# Nanobody swaps against a bacterial Smr domain-containing protein

The target is a bacterial Smr domain-containing protein.

Target sequence: MRLDLHGFSIHDAWRFFHQWVQEAQKDNTVKSVTVVTGQGQIYDELPRWCENMSFVRTVQPHFGRGAYQINFYKNRRV

Starting nanobody, numbered sequentially along the chain: QVQLQESGGGLVQAGGSLRLSCAASGRTSSIDSMGWFRQAPGKEREFVATVDRFGIGTVYADFVKGRFTLSRDNAKNMVYLQMNSLKPEDTAVYYCGAALTFNRGSRTEYYDYWGQGTQVTVSS

Here is the predicted structure of the unmutated complex.
């Protein structure tokens, strides 16, 4: 499952990411998602956006700079 | 393996309305985004609108804002394009596309599957 935030303003990227990842994590069969950010401000901010998300286990750079893999905990409340 | 089938095209007078439908079948659980493109003779395929799998983001090309409305019914694996206030310039073959990744971009390369197209003709 992938989300591409290219072409978003930072504010729109934050809003869509927050809503999208909350929906994605509701499916307990989804263990991780890939988020393409580009190499600018969205990339720099995305780990901070995840800090208050209790269902996020780890946030790892993916394909170098430009994307993240976000891993979820196995057992999640919806 | 996803198959897409468009319907609802036809001939309409300027100012009229049409509703396009796109039915997805096959491995539809893998689809994130569904959208519409169009192609007039002698032109490249042009982005019209797209929506994510959760229905929380809908993006329209600037030229169709306010006239077209995209909607999605995941229970039926359908997307719909309601086209109002049609102009002769809207005459084109309209293609449904599906992508494994949600993207707000207008690039055809983001779409993994395409339908056969449905003709829309707007007479003056």
């Amino acid at each position: 499952m992938r989300l591409d935030l290219h072409g978003f303003s930072i504010h729109d990227a934050w809003r869509f990411f927050h809503q999208w990842v909350q929906e994605a994590q509701k499916d307990n069969t989804v263990k991780s998602v890939t988020v393409v950010t580009g190499q600018g401000q969205i990339y720099d901010e995305l780990p901070r956006w995840c800090e208050n998300m209790s269902f996020v286990r780890t946030v790892q750079p993916h394909f170098g700079r430009g994307a993240y893999q976000i891993n979820f905990y196995k057992n999640r409340r919806v | 393996q996803v198959q897409l089938q468009e319907s609802g095209g036809g001939l309409v007078q300027a100012g009229g309305s049409l509703r396009l439908s796109c039915a997805a079948s096959g491995r539809t659980s893998s689809i994130d985004s569904m959208g519409w493109f169009r192609q007039a003779p002698g032109k490249e395929r042009e982005f019209v609108a797209t929506v994510d799998r959760f229905g929380i983001g809908t993006v329209y090309a600037d030229f169709v804002k306010g006239r077209f409305t995209l909607s999605r019914d995941n229970a039926k694996n359908m997307v719909y394009l309601q086209m109002n206030s049609l102009k002769p310039e809207d005459t084109a073959v309209y293609y449904c596309g599906a992508a494994l990744t949600f993207n707000r971009g207008s690039r055809t390369e983001y779409y993994d599957y395409w339908g056969q197209g449905t003709q829309v003709t707007v007479s003056s």

All structures and effects on binding here are computed, not measured.

## 1. T101L+F102R

What's the binding verdict on T101L+F102R, in the binder's CDR3?

Result: Unfavorable, with weaker predicted binding. Binder Thr101 originally rests against target Arg2, while binder Phe102 forms backbone hydrogen bonds with target Arg2 and Asp4 and touches Leu3 and Phe16. The variant cannot be placed reliably. A charge may suit that greasy patch poorly, but neither swap is isolated. The starting nanobody remains the working design.

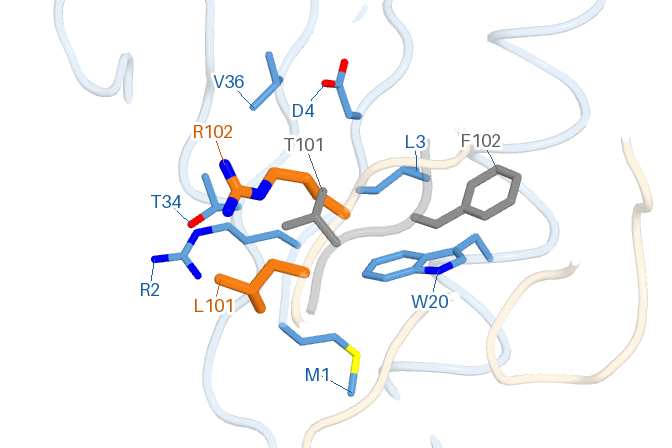
T101L+F102R overlaid on the earlier pose, with old side chains gray, new ones orange, and target residues including Arg2, Leu3 and Asp4 blue. Each close-up shows one of several predicted models, with close polar atoms joined by dashes; the text counts only contacts that most of the models share.

## 2. F54N+R104Y

How does binding shift, if at all, with F54N+R104Y?

Result: It is predicted to shift downward. Binder Phe54, in CDR2, nestles among target Met1, Trp20, Glu23 and Ala24, and binder Arg104 forms a salt bridge with target Asp12. No dependable pose emerges, so the lost ring at 54 and lost charge at 104 are both suspects.

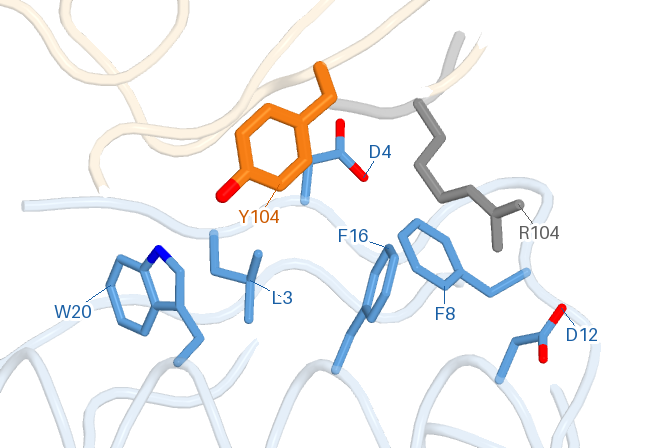
R104Y overlaid on the earlier pose, near target Phe8 and Asp12.

## 3. G57M

Is the interaction likely to be reinforced by G57M?

Result: Yes, the prediction is a reinforced interaction. Binder Gly57, in CDR2, only grazes target Phe16, whereas methionine lies against both target Phe8 and Phe16. Its flexible, nonpolar side chain probably covers aromatic surface that glycine leaves open. G57M joins the working design.

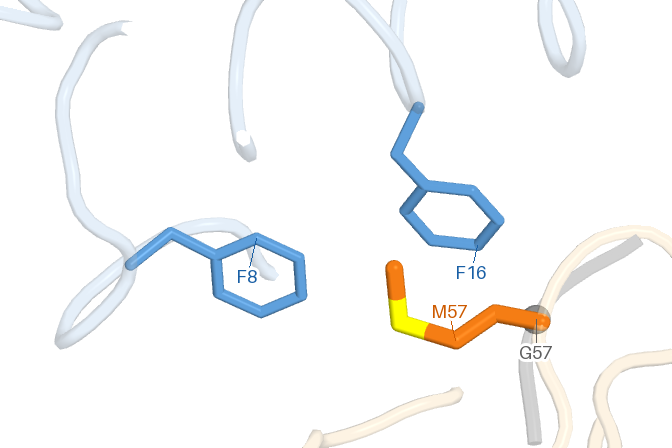
G57M beside target Phe8 and Phe16.

## 4. N103S

For binding, is N103S an upgrade or a downgrade?

Result: Neither; it is a predicted sideways move. Serine at this CDR3 position makes fuller contact with target Asp4 than asparagine does, without evident benefit. The working design is unchanged.

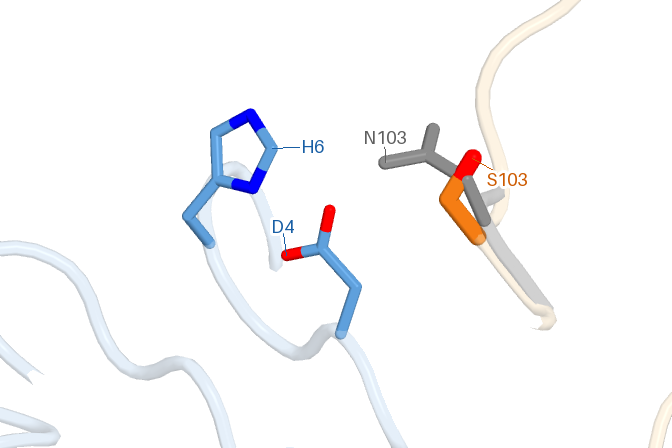
N103S beside target Asp4 and His6.

## 5. F54H+M57W

What's the binding verdict on F54H+M57W?

Result: Unfavorable, with much weaker predicted binding. The variant has no trustworthy placement. Histidine may be too polar to replace phenylalanine against target Trp20, or tryptophan too bulky to replace methionine against target Phe8 and Phe16. Both swaps are dropped.

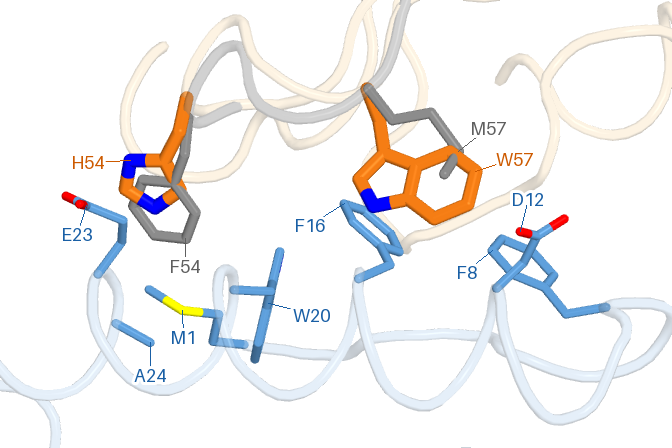
F54H+M57W overlaid on the earlier pose, near target Phe8, Phe16 and Trp20.

## 6. L100R+N103S

How does binding shift, if at all, with L100R+N103S?

Result: It shifts sharply upward in the prediction. Binder Leu100 has no lasting target contact, while arginine brushes target Arg2, and binder Ser103 again meets target Asp4. Elsewhere, binder Thr101 gains a hydrogen bond to target Arg2, and binder Asp32 reaches that residue's backbone and target Met1.

Since N103S alone changes little, L100R appears responsible, by itself or together with serine, perhaps by settling the neighboring loops. Both swaps are carried forward.

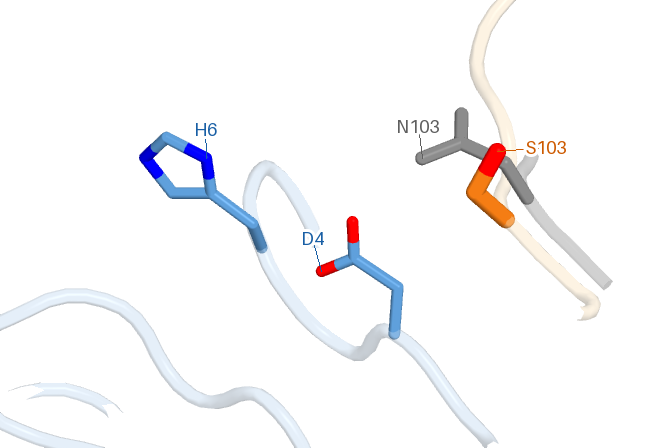
N103S with target Asp4 and His6.

## 7. D52E

Is D52E likely to reinforce the interaction?

Result: No, it is expected to undermine it. Either acid at this CDR2 position touches target Phe16, but the surroundings change. Binder Asp32 leaves target Met1 and Arg2 for a hydrogen bond with Trp20, and binder Arg107 gains a salt bridge to target Asp4. The longer side chain may disturb the fit, though these mixed changes give no clear explanation. Binder Asp52 stays.

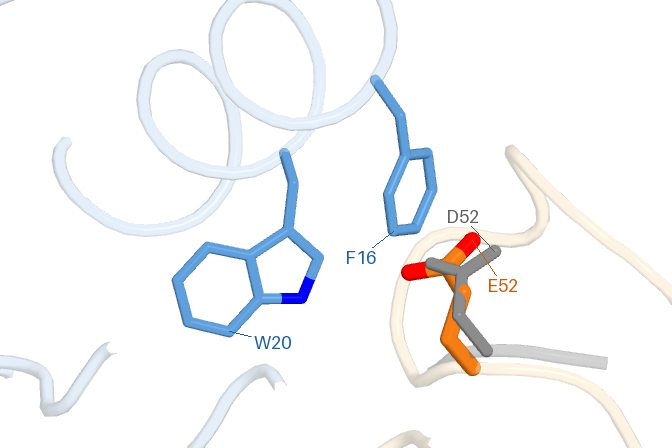
D52E beside target Phe16 and Trp20.

## 8. D52V+F54Y

Is D52V+F54Y an upgrade or a downgrade?

Result: A large predicted downgrade. Binder Asp52 and Phe54 normally face the target helix, at Phe16 and around Trp20 respectively. The swaps remove a charge and add a hydroxyl, but this pair yields no reliable structure and cannot show which matters. The variant is set aside.

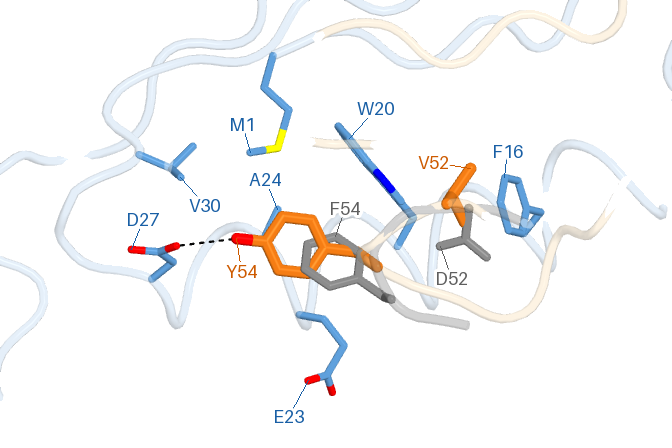
D52V+F54Y with target Phe16, Trp20 and Asp27.

## 9. T101Y

What's the binding verdict on T101Y?

Result: Unfavorable, with far weaker computed binding. Tyrosine still touches target Arg2 but loses threonine's hydrogen bond to it. Binder Phe102 and Asp32 also lose their bonds to that residue's backbone. The large ring probably disrupts the pairing of CDR3 with the target strand, and binder Thr101 is retained.

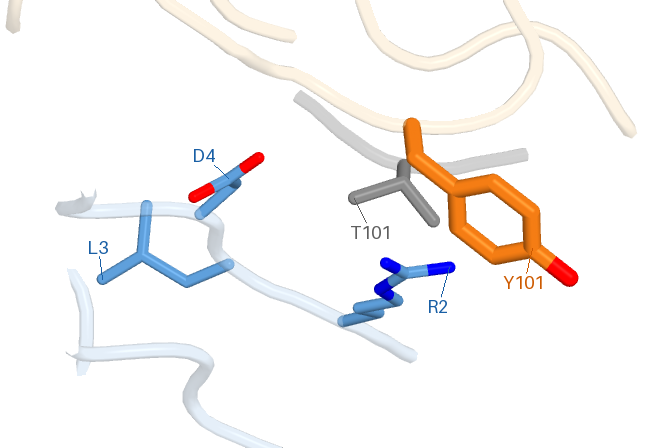
T101Y beside target Arg2, Leu3 and Asp4.

## 10. F102I+R104H

Which way, if any, does binding shift with F102I+R104H?

Result: Predicted binding shifts steeply downward. Binder Ile102 touches target Arg2 but lacks phenylalanine's backbone bonds and its contacts with target Leu3 and Phe16. Binder His104 stays against target Phe8 and bonds to the backbone of Asp4 instead of Gly7. Lost strand pairing is a plausible cause, although the swaps are not separated. Neither is kept.

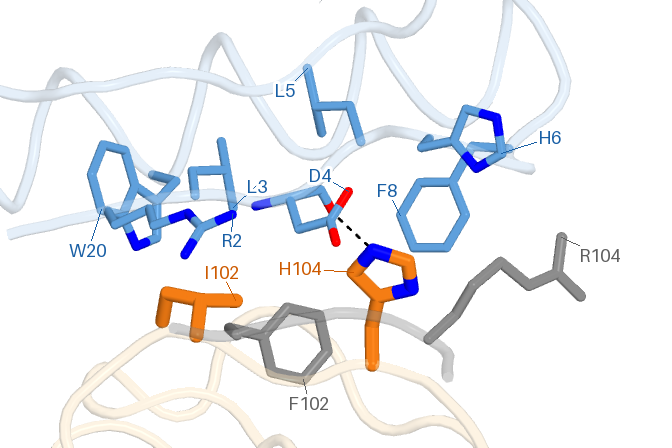
F102I+R104H with target Arg2, Leu3, Asp4 and Phe8.

## 11. D32A+F54Y

Is the interaction likely to be reinforced by D32A+F54Y?

Result: Yes, it is predicted to be reinforced. Binder Tyr54 keeps a ring against target Trp20, Glu23 and Ala24, leaves Met1 and hydrogen-bonds to Asp27. Binder Ala32, in CDR1, still touches target Met1 but gives up the bond to Arg2. Binder Arg53 gains a salt bridge with target Asp27, a hydrogen bond to Thr29 and contact with Val30.

The new polar network may explain the gain, but neither swap earns sole credit. Tyrosine evidently can fit, suggesting that variant 8 suffers from D52V or from combining tyrosine with binder Asp32. Both swaps enter the working design.

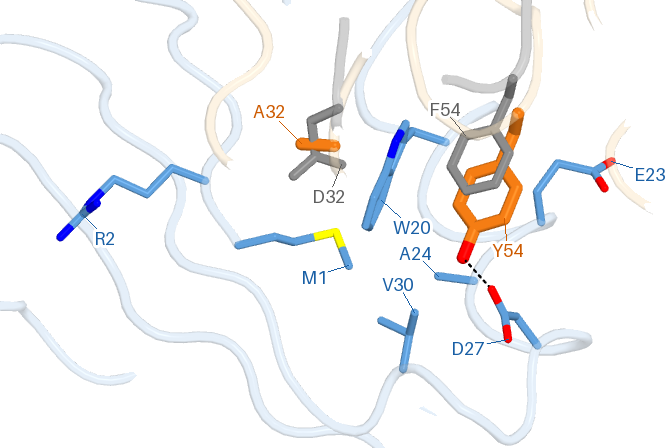
D32A+F54Y with target Met1, Arg2, Trp20 and Asp27.

## 12. M57Q+R104K

Is M57Q+R104K an upgrade or a downgrade?

Result: Neither; modelled binding moves sideways. Binder Gln57 covers target Phe8 and Phe16 as methionine does, suggesting that reach matters more than strict hydrophobicity. Binder Lys104 keeps contact with target Phe8 but loses the bond to Gly7. The working design stands.

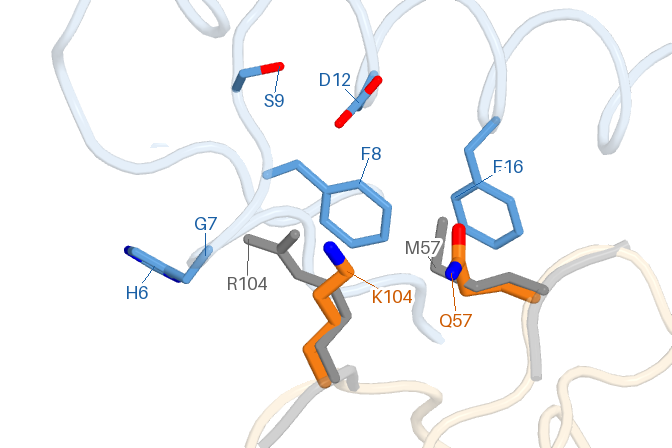
M57Q+R104K with target Gly7, Phe8 and Phe16.

## 13. Y54K

What's the binding verdict on Y54K?

Result: Unfavorable, with much weaker binding expected. No convincing pose is found. Lysine could in principle pair with target Glu23 or Asp27, but apparently cannot replace tyrosine's broad ring against target Trp20 and Ala24. Binder Tyr54 stays.

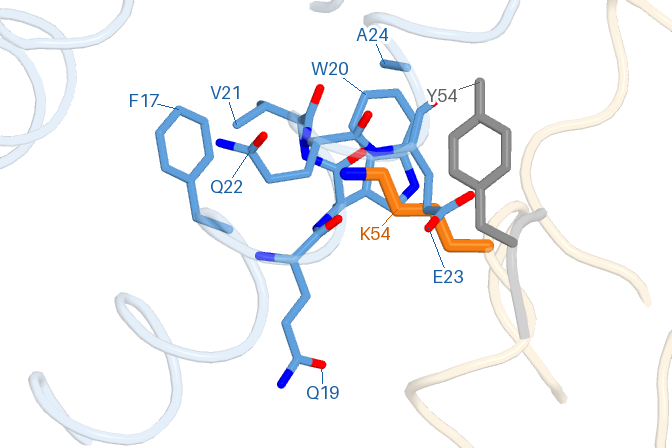
Y54K overlaid on the earlier pose, near target Trp20, Glu23 and Ala24.

## 14. I31T+Y54E

How does binding shift, if at all, with I31T+Y54E?

Result: It is predicted to shift far downward. The variant's placement is uncertain. Binder Ile31 only skims target Met1, whereas Y54E removes a central ring and would put an acid near target Glu23 and Asp27. That makes Y54E the likelier cause, though I31T may contribute. Both are discarded.

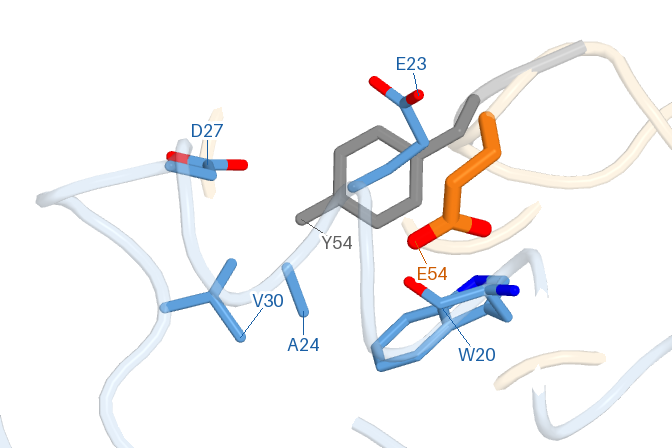
Y54E overlaid on the earlier pose, near target Trp20, Glu23 and Asp27.

## 15. D52P+F102W

Is D52P+F102W likely to reinforce the interaction?

Result: No, it is predicted to undermine it severely. Both new residues still touch target Phe16, and binder Trp102 preserves the backbone bonds while reaching target Phe8. However, binder Ala32 and Arg53 lose target Met1, and the salt bridge to target Asp27 breaks. Proline may reshape CDR2, or tryptophan may displace it, but new contacts elsewhere leave the cause unclear. Neither swap is adopted.

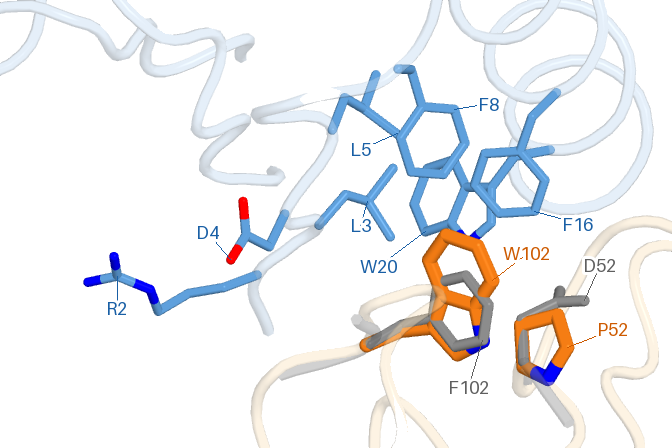
D52P+F102W with target Arg2, Asp4, Phe8 and Phe16.

## 16. S103R+R104L

Is S103R+R104L an upgrade or a downgrade?

Result: Neither; predicted binding is about the same. Binder Arg103 turns serine's glancing contact with target Asp4 into a salt bridge. Binder Leu104 stays against target Phe8 but loses the bond to Gly7. These effects may cancel, or both may be minor. The working design is unchanged.

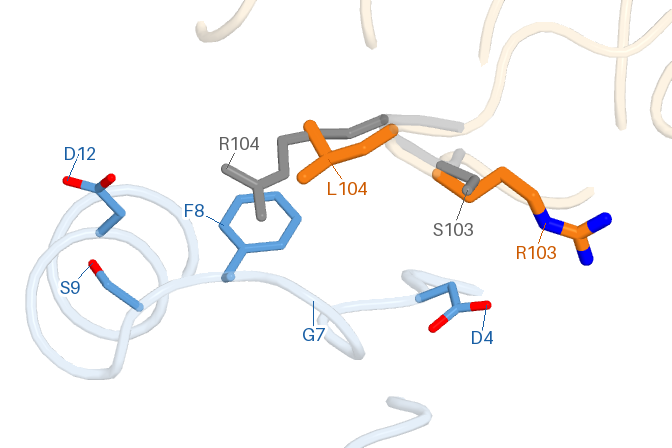
S103R+R104L with target Asp4, Gly7 and Phe8.

## What the target wants

The best design overall is variant 11, carrying D32A+F54Y+G57M+L100R+N103S. Its interface is modelled with confidence, and it is predicted to bind far better than the starting nanobody.

Final sequence: QVQLQESGGGLVQAGGSLRLSCAASGRTSSIASMGWFRQAPGKEREFVATVDRYGIMTVYADFVKGRFTLSRDNAKNMVYLQMNSLKPEDTAVYYCGAARTFSRGSRTEYYDYWGQGTQVTVSS

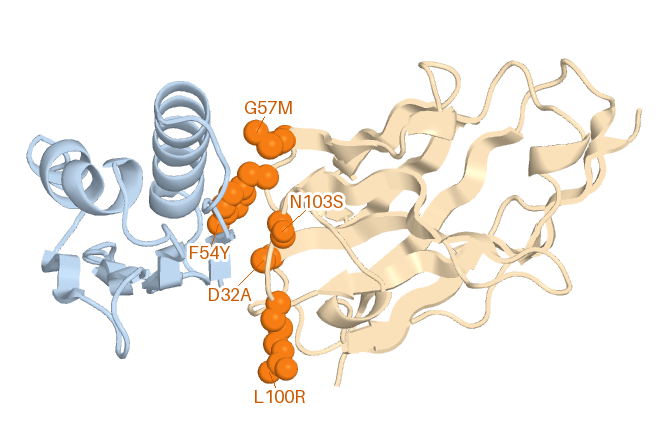
The whole final complex, with the target pale blue, the binder pale orange and side chains that differ from the start as orange spheres.

Against the target helix, the predictions favor an aromatic ring at binder position 54, beside target Trp20. The best combination pairs binder Tyr54 with Ala32, and has Tyr54 and Arg53 both engaging target Asp27. Binder position 57 suits a flexible side chain, methionine or apparently glutamine, that reaches target Phe8 and Phe16.

Along the target strand from Arg2 to Asp4, they favor backbone pairing with a binder stretch of Arg100, compact Thr101 and aromatic Phe102. Binder positions 103 and 104 seem more forgiving, with arginine, lysine or leucine at 104 covering target Phe8.

The predictions argue against lysine at binder position 54, tyrosine at 101 and glutamate at 52. Every other variant that replaces binder Asp52 or Phe102, or puts asparagine, histidine or glutamate at 54, also fares worse, though that evidence comes from paired swaps.